Researcher: The target is a DUF6894 family protein from an unclassified Bradyrhizobium, possibly one domain of it: MPRYVFRIRQGTYSSDVHVDLADHDAAWHEGAKVCSDLIRDVVEDLKDSPEWRLEVSDEADEPLYLFRLTAETFKKE

The starting design is a 78-residue minibinder: DEEEEEEEIVLFRIEIERRRDDDERRRARAYVLVRYNKNEPVIVGVVVVTASDREFYAVADDDALEIVLAFARDRLNQ

Here is the predicted structure of the unmutated complex.
């Protein structure tokens, strides 16, 4: 199985995760799922936070996808 | 009366780029509107915008975000 590198960054946070996936389409769906899970599970941590980024590369370190997530908070007045 | 309804509305902007497309840089944006009441998120709506199209998708379901992101991928590949 091809190996992909998921590089996650937010402010000073940095994490590199290696994942074996069937192909580029599978890598896309995994990235989208990470974004979806983040929105659902830890939204409070994203409020007023630096941009969260996920960069997906293949094992040759060629960039494939970039996901950038920002959140803006509005209060009801 | 001390009870005051406090709602926070959060707009999530997800920008997605497909790299290594030398002919054209492909981008999609998903905007997810979430309403919080007592830390309980409810997705209110999702809009997907691509370079050539604007499509609206209103949602009240947890599964809808994954569906919308898969839809954005399909539009980027066209």
């Amino acid at each position: 199985m091809p190996r992909y590198v998921f590089r996650i960054r937010q402010g000073t946070y940095s994490s590199d995760v290696h994942v074996d996936l069937a192909d580029h389409d599978a890598a896309w769906h995994e990235g989208a799922k990470v974004c979806s899970d983040l929105i659902r599970d830890v939204v409070e941590d994203l409020k007023d936070s630096p941009e969260w980024r996920l960069e997906v590369s293949d094992e040759a370190d060629e960039p494939l996808y970039l996901f950038r997530l920002t959140a803006e908070t509005f209060k009801k007045e | 009366d001390e009870e005051e309804e406090e709602e926070e509305i959060v707009l999530f902007r997800i920008e997605i780029e497909r790299r290594r497309d030398d002919d054209e840089r492909r981008r999609a944006r998903a905007y997810v509107l979430v309403r919080y009441n007592k830390n309980e998120p409810v997705i209110v709506g999702v809009v997907v915008v691509t370079a050539s199209d604007r499509e609206f998708y209103a949602v009240a379901d947890d599964d809808a975000l994954e569906i919308v992101l898969a839809f954005a991928r399909d539009r980027l590949n066209q």

Where do they meet?

Modeller: The binder's first strand pairs with the target's strand from Leu64 to Phe74. Its helix lies against target Trp28, Ala32, Ser36 and Ile39. All structures and effects here are computed from predicted complexes, not measured.

Researcher: Round one changes the binder's arginine 18 to lysine and arginine 73 to histidine. Arg18 touches target Tyr65; Arg73 meets target Trp28 and salt-bridges Asp25. What happens?

Modeller: Predicted binding improves, making this the template. Both keep their packing, and His73 hydrogen-bonds to Asp25, so that salt bridge seems dispensable.

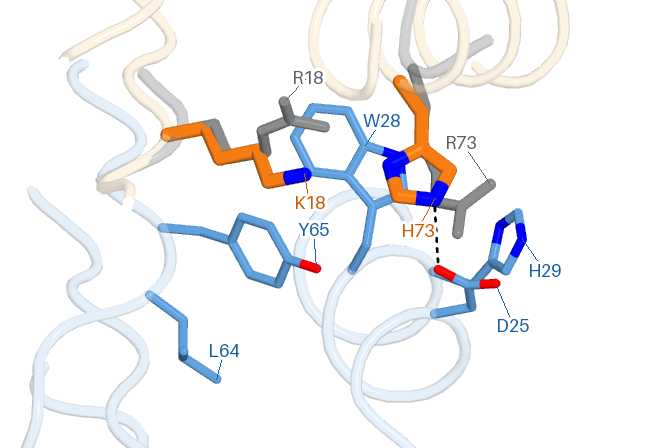
Arginine 18 to lysine and arginine 73 to histidine near target Tyr65, Asp25 and Trp28, with old side chains gray, new orange and target residues blue. Only one of the repeated predictions is pictured each time, with dashes for its possible hydrogen bonds; the text goes by what most predictions agree on, which may be fewer bonds.

Researcher: What about isoleucine 9 to methionine, leucine 11 to threonine, aspartate 63 to glutamate and histidine 73 to tyrosine? Ile9 and Leu11 pair with target Phe74 and Glu72, His73 contacts Asp25 and Trp28, and Asp63 is free.

Modeller: That ranks worse and is dropped. No reliable pose emerges to explain why.

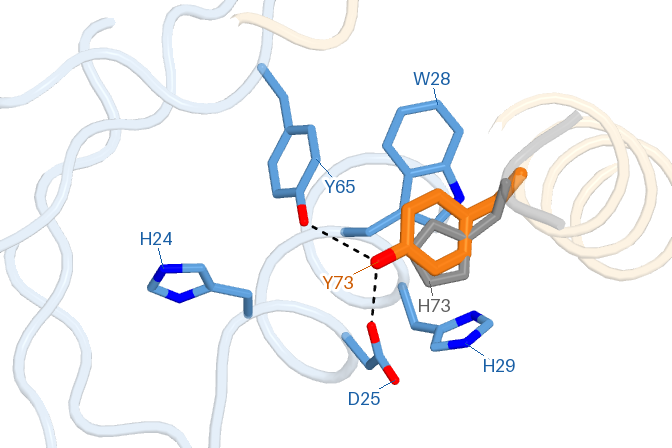
Histidine 73 to tyrosine near target Asp25 and Trp28.

Researcher: Isoleucine 9 to leucine, opposite target Phe74, with leucine 65 to methionine, against target Ser36?

Modeller: Predicted binding is unchanged, so the template stays. Leu9 adds packing on Phe74 and Met65 reaches target Ile39, without evident benefit.

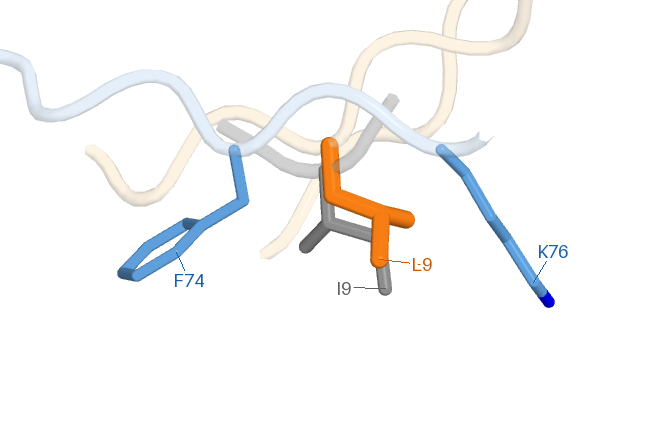
Isoleucine 9 to leucine beside target Phe74.

Researcher: Next come arginine 13 to histidine, isoleucine 16 to valine, arginine 29 to glutamine and leucine 65 to isoleucine. Arg13 pairs with target Thr70, Ile16 touches Trp28 and Phe67, Leu65 touches Ser36, and Arg29 has no partner.

Modeller: The modelled interaction gets stronger, and all are carried forward. Those contacts persist and Ile65 adds target Ile39. Methionine did that without a gain, so the cause is unclear.

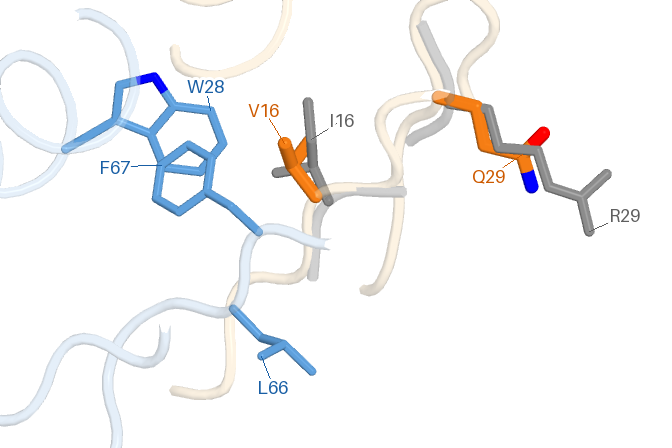
Isoleucine 16 to valine and arginine 29 to glutamine, with target Trp28 and Phe67.

Researcher: Glutamate 17 to aspartate and leucine 69 to phenylalanine? Glu17 pairs with target Leu66; binder Leu69 contacts target Trp28 and Ala32.

Modeller: The predicted effect is neutral, and neither is kept. Asp17 salt-bridges target Arg68 and Phe69 reaches Cys35 and Phe67, but more contact need not mean a better fit.

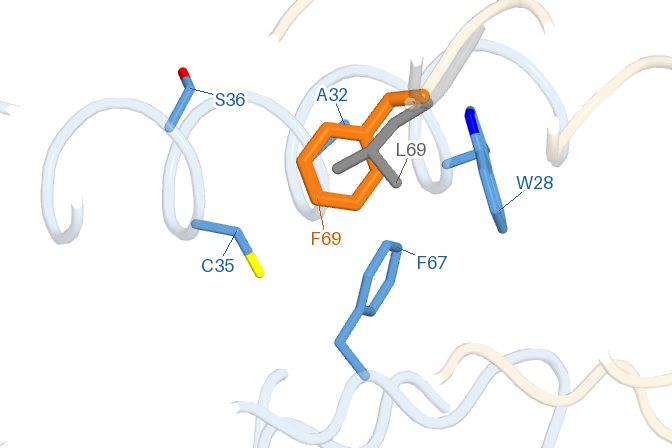
Leucine 69 to phenylalanine among target Trp28, Ala32, Cys35 and Phe67.

Researcher: Consider glutamate 7 to arginine, phenylalanine 12 to methionine, arginine 20 to lysine and leucine 69 to isoleucine. Glu7 grazes target Phe74 and Lys76, Arg20 is free, and binder Leu69 meets Trp28 and Ala32. Phe12 fills the target's Ile39, Val43, Leu46, Leu69 and Ala71 patch.

Modeller: A large predicted loss, with no dependable pose, rules them out. Disturbed packing or Arg7 repelling target Lys76 could contribute.

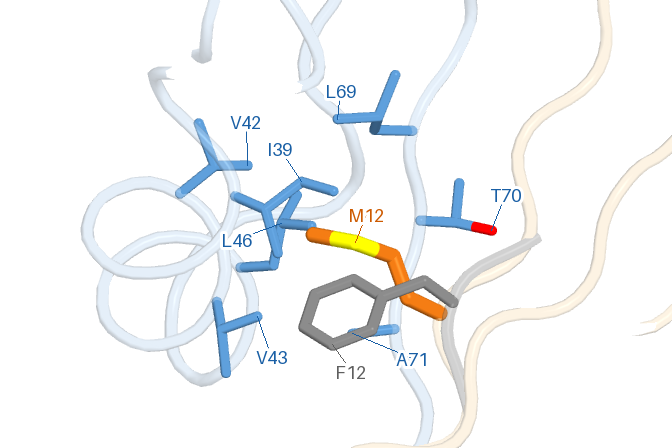
Phenylalanine 12 to methionine near target Ile39, Val43 and Leu69.

Researcher: And glutamate 8 to valine, phenylalanine 12 to isoleucine, glutamate 17 to aspartate and alanine 72 to isoleucine? Glu8 salt-bridges target Lys47, Phe12 fills that patch, Glu17 pairs with Leu66, and Ala72 brushes Trp28.

Modeller: This ranks better and becomes the template. Val8 loses the bridge, Ile12 touches target Val42 and Leu69, and binder Tyr36 hydrogen-bonds to the target backbone at Val42 and Val43. A smaller residue 12 may let the sheet settle closer, though no substitution is isolated.

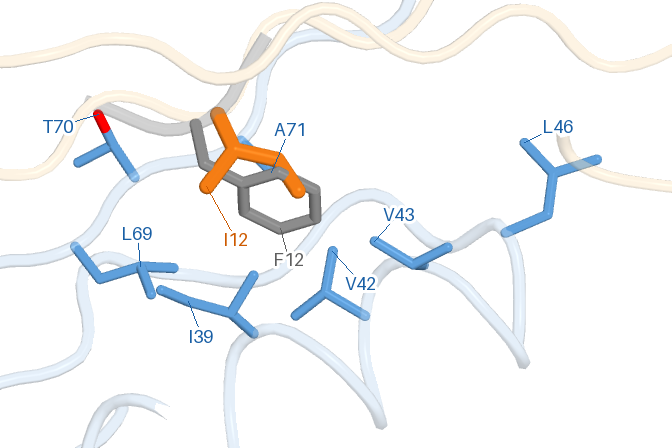
Phenylalanine 12 to isoleucine near target Val42 and Leu69.

Researcher: Now glutamate 6 to lysine, glutamate 7 to methionine, proline 41 to glutamate and leucine 76 to lysine. The glutamates salt-bridge target Lys75 and Lys76; Pro41 and Leu76 rest on target Val43 and Trp28.

Modeller: The predicted effect is strongly negative, so they are discarded. The pose is uncertain, but losing the bridges and putting charges against nonpolar residues plausibly hurts.

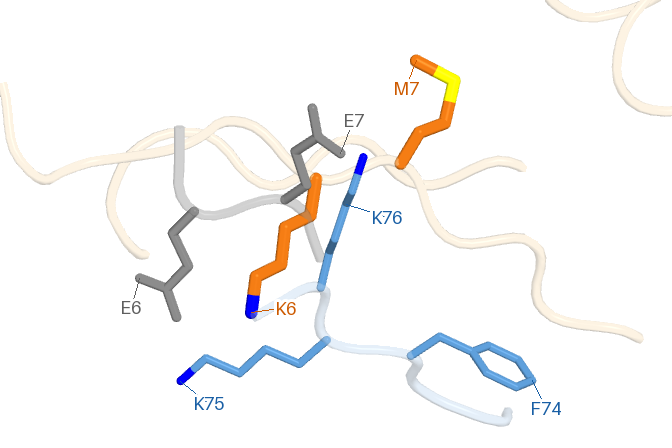
Glutamate 6 to lysine and glutamate 7 to methionine, overlaid on the earlier pose near target Lys75 and Lys76.

Researcher: Valine 8 to isoleucine, glutamate 15 to methionine, arginine 27 to methionine and leucine 76 to isoleucine? Val8 skims target Thr73 to Lys75, Glu15 salt-bridges target Arg68, Arg27 sits near that same charge, and Leu76 touches Trp28.

Modeller: It ranks about level, and the template holds. Met15 packs on Arg68, binder Asp17 takes over the bridge, and Ile76 adds target Tyr65. The trades may cancel.

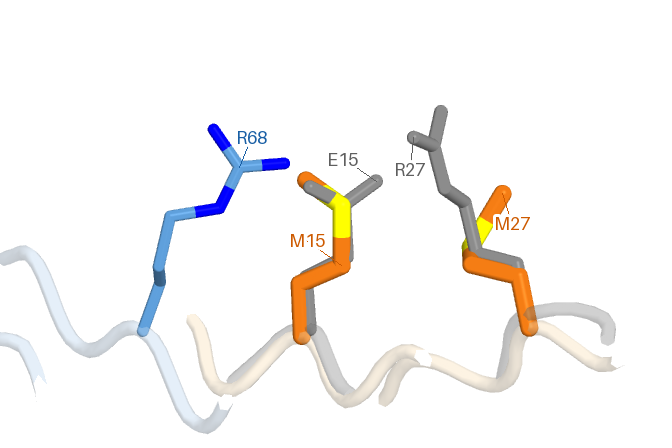
Glutamate 15 to methionine and arginine 27 to methionine beside target Arg68.

Researcher: How about leucine 11 to asparagine, aspartate 17 to glycine, glutamate 66 to arginine and leucine 69 to valine? Leu11 and Asp17 pair with target Glu72 and Leu66, Glu66 is free, and binder Leu69 touches target Ala32 and Ser36.

Modeller: Predicted binding is greatly reduced; none is kept. The strand slips two residues, pairing Asn11 with target Thr70 and Gly17 with Leu64. Asparagine and glycine are poor strand formers, which may explain the shift.

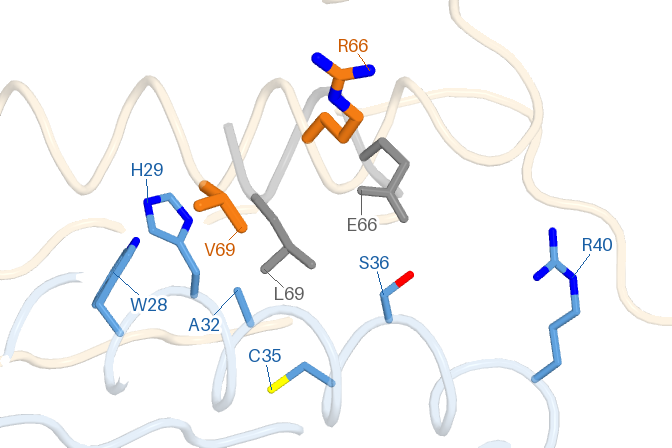
Leucine 69 to valine and glutamate 66 to arginine near target Trp28, Ala32 and Ser36.

Researcher: Leucine 33 to isoleucine, off the interface, with proline 41 to alanine, on target Val43?

Modeller: There is no predicted gain or loss, and the template remains. Ala41 only grazes Val43, suggesting that contact matters little.

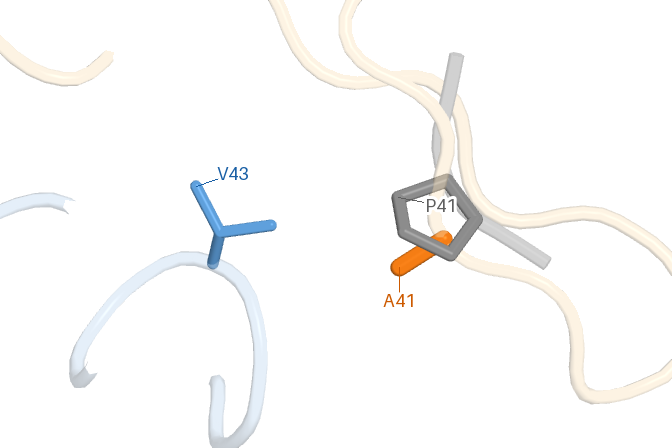
Proline 41 to alanine beside target Val43.

Researcher: Then isoleucine 12 to phenylalanine, valine 16 to leucine, arginine 19 to leucine and tyrosine 36 to methionine. On the target, Ile12 touches Val42 and Leu69, Val16 touches Trp28 and Phe67, Arg19 pairs with Leu64, and Tyr36 contacts Val42, Val43 and Leu46.

Modeller: The set ranks far worse and is rejected, lacking a credible pose. Crowding is possible, although earlier templates accommodated Phe12.

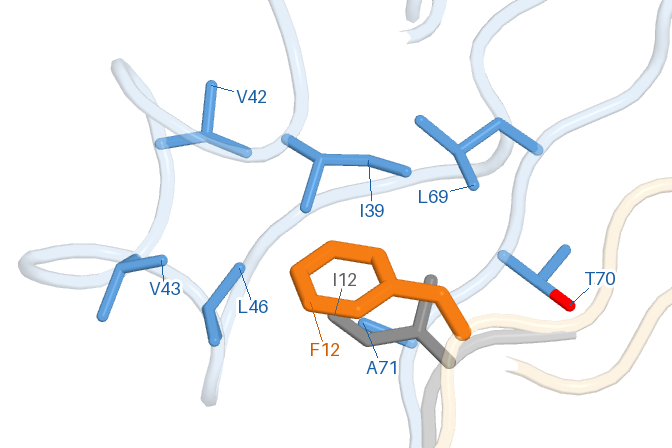
Isoleucine 12 to phenylalanine near target Val42 and Leu69.

Researcher: Aspartate 1 to asparagine, aspartate 17 to glutamate, tyrosine 36 to lysine and valine 42 to arginine? Asp17 and Tyr36 have the contacts just described; the others have none.

Modeller: A predicted gain gives a new template. Lys36 keeps target Leu46 but loses the hydrogen bonds, while binder Val10, Ile14 and Ile43 gain target Leu46, Leu69 and Val43, respectively. That nonpolar packing may outweigh the loss.

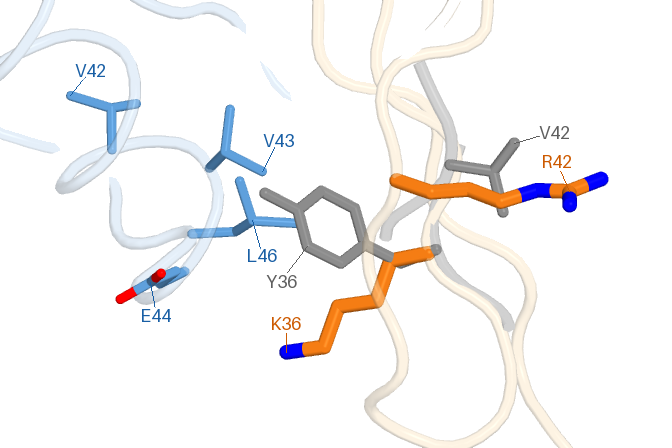
Tyrosine 36 to lysine and valine 42 to arginine near target Val43 and Leu46.

Researcher: What of isoleucine 14 to tyrosine, lysine 18 to isoleucine, isoleucine 43 to leucine and histidine 73 to methionine? Ile14 touches target Ile39 and Leu69; the others touch Tyr65, Val43 and Trp28, respectively.

Modeller: The modelled interaction gets much weaker, so the template stands. Tyrosine may be too bulky there, but without a trustworthy pose that is conjecture.

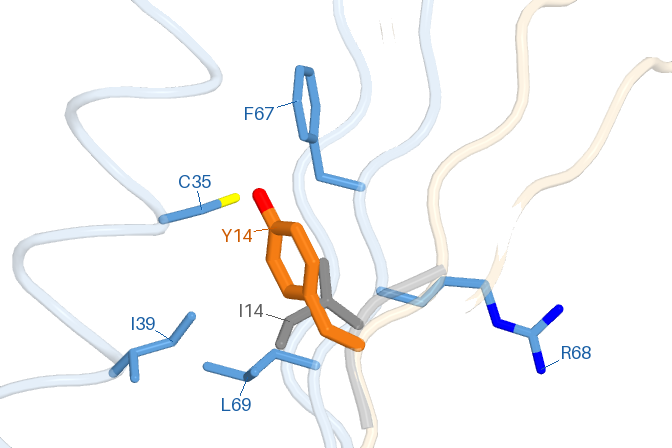
Isoleucine 14 to tyrosine near target Ile39 and Leu69.

Researcher: Glutamate 7 to proline, isoleucine 14 to leucine, glutamate 15 to glutamine and isoleucine 72 to valine? The glutamates pair with and salt-bridge target Lys76 and Arg68; Ile14 touches Ile39 and Leu69, and Ile72 touches Trp28.

Modeller: The predicted effect is negative, and they are dropped. Both bridges vanish, Leu14 loses Ile39 and Val72 scarcely reaches Trp28. Proline also lacks the backbone NH for strand pairing. Any of these could contribute.

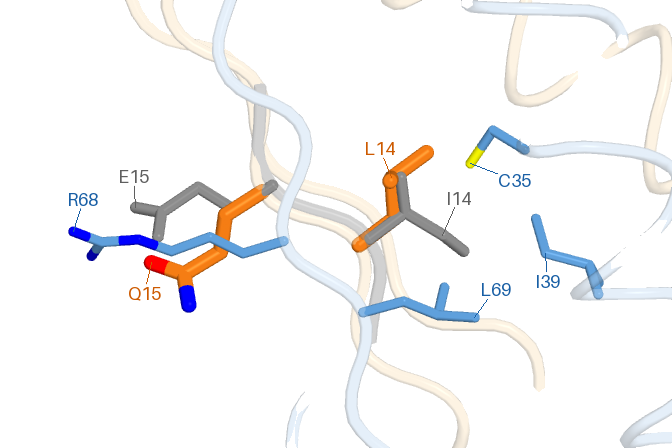
Isoleucine 14 to leucine and glutamate 15 to glutamine near target Ile39, Arg68 and Leu69.

Researcher: Valine 10 to asparagine, leucine 11 to methionine, isoleucine 43 to valine and leucine 76 to tyrosine? Val10 touches target Leu46 and Thr73, Leu11 pairs with Glu72, Ile43 touches Val43, and Leu76 touches Trp28.

Modeller: This ranks far worse and is set aside. Asn10 hydrogen-bonds to Thr73 but puts a polar group against Leu46, Tyr76 leaves Trp28, and binder Val43 hardly reaches the target. Poorer hydrophobic packing is a likely cause.

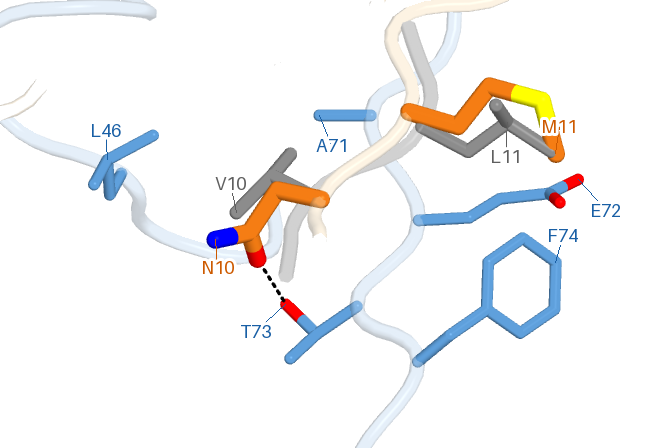
Valine 10 to asparagine and leucine 11 to methionine near target Leu46, Thr73 and Phe74.

Researcher: Glutamate 17 to aspartate, arginine 26 to lysine, valine 34 to isoleucine and leucine 69 to phenylalanine? Glu17 pairs with target Leu66, Arg26 is free, Val34 touches Val43 and Leu46, and binder Leu69 touches Ala32 and Ser36.

Modeller: Predicted binding is reduced, and none is kept. Phe69 spreads across the target helix, but Ile34 and Val10 lose target Leu46, and Ile12 loses target Val42 and Leu69. Since Asp17 with Phe69 was neutral earlier, Ile34 or the changed surroundings may matter.

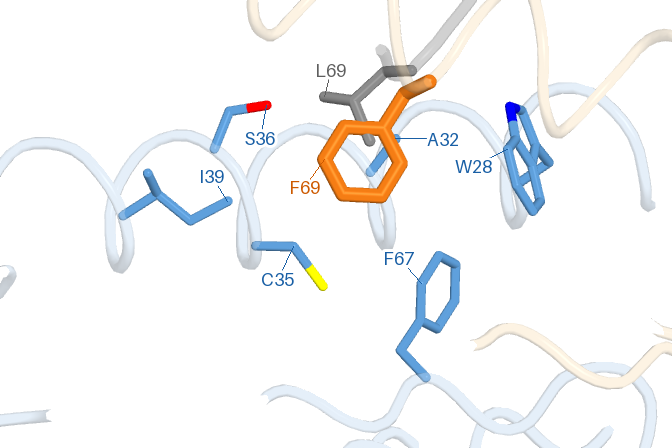
Leucine 69 to phenylalanine among target Trp28, Ala32, Ile39 and Phe67.

Researcher: Which design ranks best?

Modeller: The round thirteen template, which carries rounds one, four and seven forward. It ranks far better than the start, with a confidently predicted interface: NEEEEEEVIVLIHIEVEKRRDDDERRRAQAYVLVRKNKNEPRIVGVVVVTASDREFYAVADDDAIEIVLAFIHDRLNQ

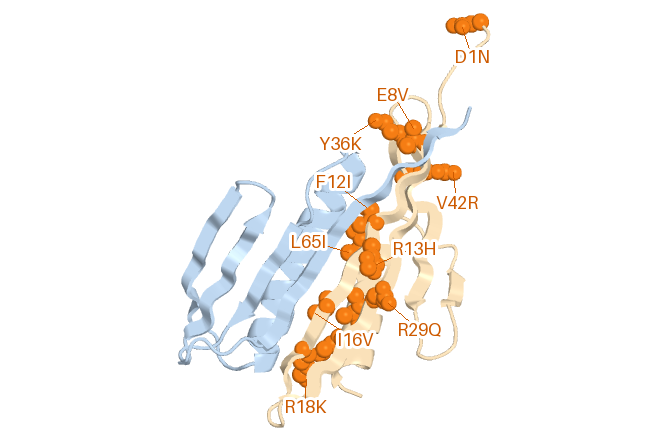
The final complex, target pale blue and binder pale orange, with changed side chains as orange spheres.

Researcher: What does this target want?

Modeller: The predictions favor a binder strand, residues 7 to 19, paired in register with target Lys76 to Leu64. They favor valine or isoleucine at binder positions 10, 12, 14 and 16, against target Leu46, Val42, Leu69, Ile39 and Phe67. Binder Val34 and Ile43 cover target Val43. On the binder's helix, aliphatic residues at 65 and 69 meet target Ala32, Ser36 and Ile39, while Ile72, His73 and Leu76 surround target Trp28. Acids at binder 6, 7, 15 and 62 complement target Lys75, Lys76, Arg68 and Arg40, though the one at 15 seems replaceable.

They disfavor proline, glycine or asparagine in the pairing strand, positive charges facing the target's lysines, and polar or bulkier residues at the packed positions. These substitutions came in groups, so each warning is an inference.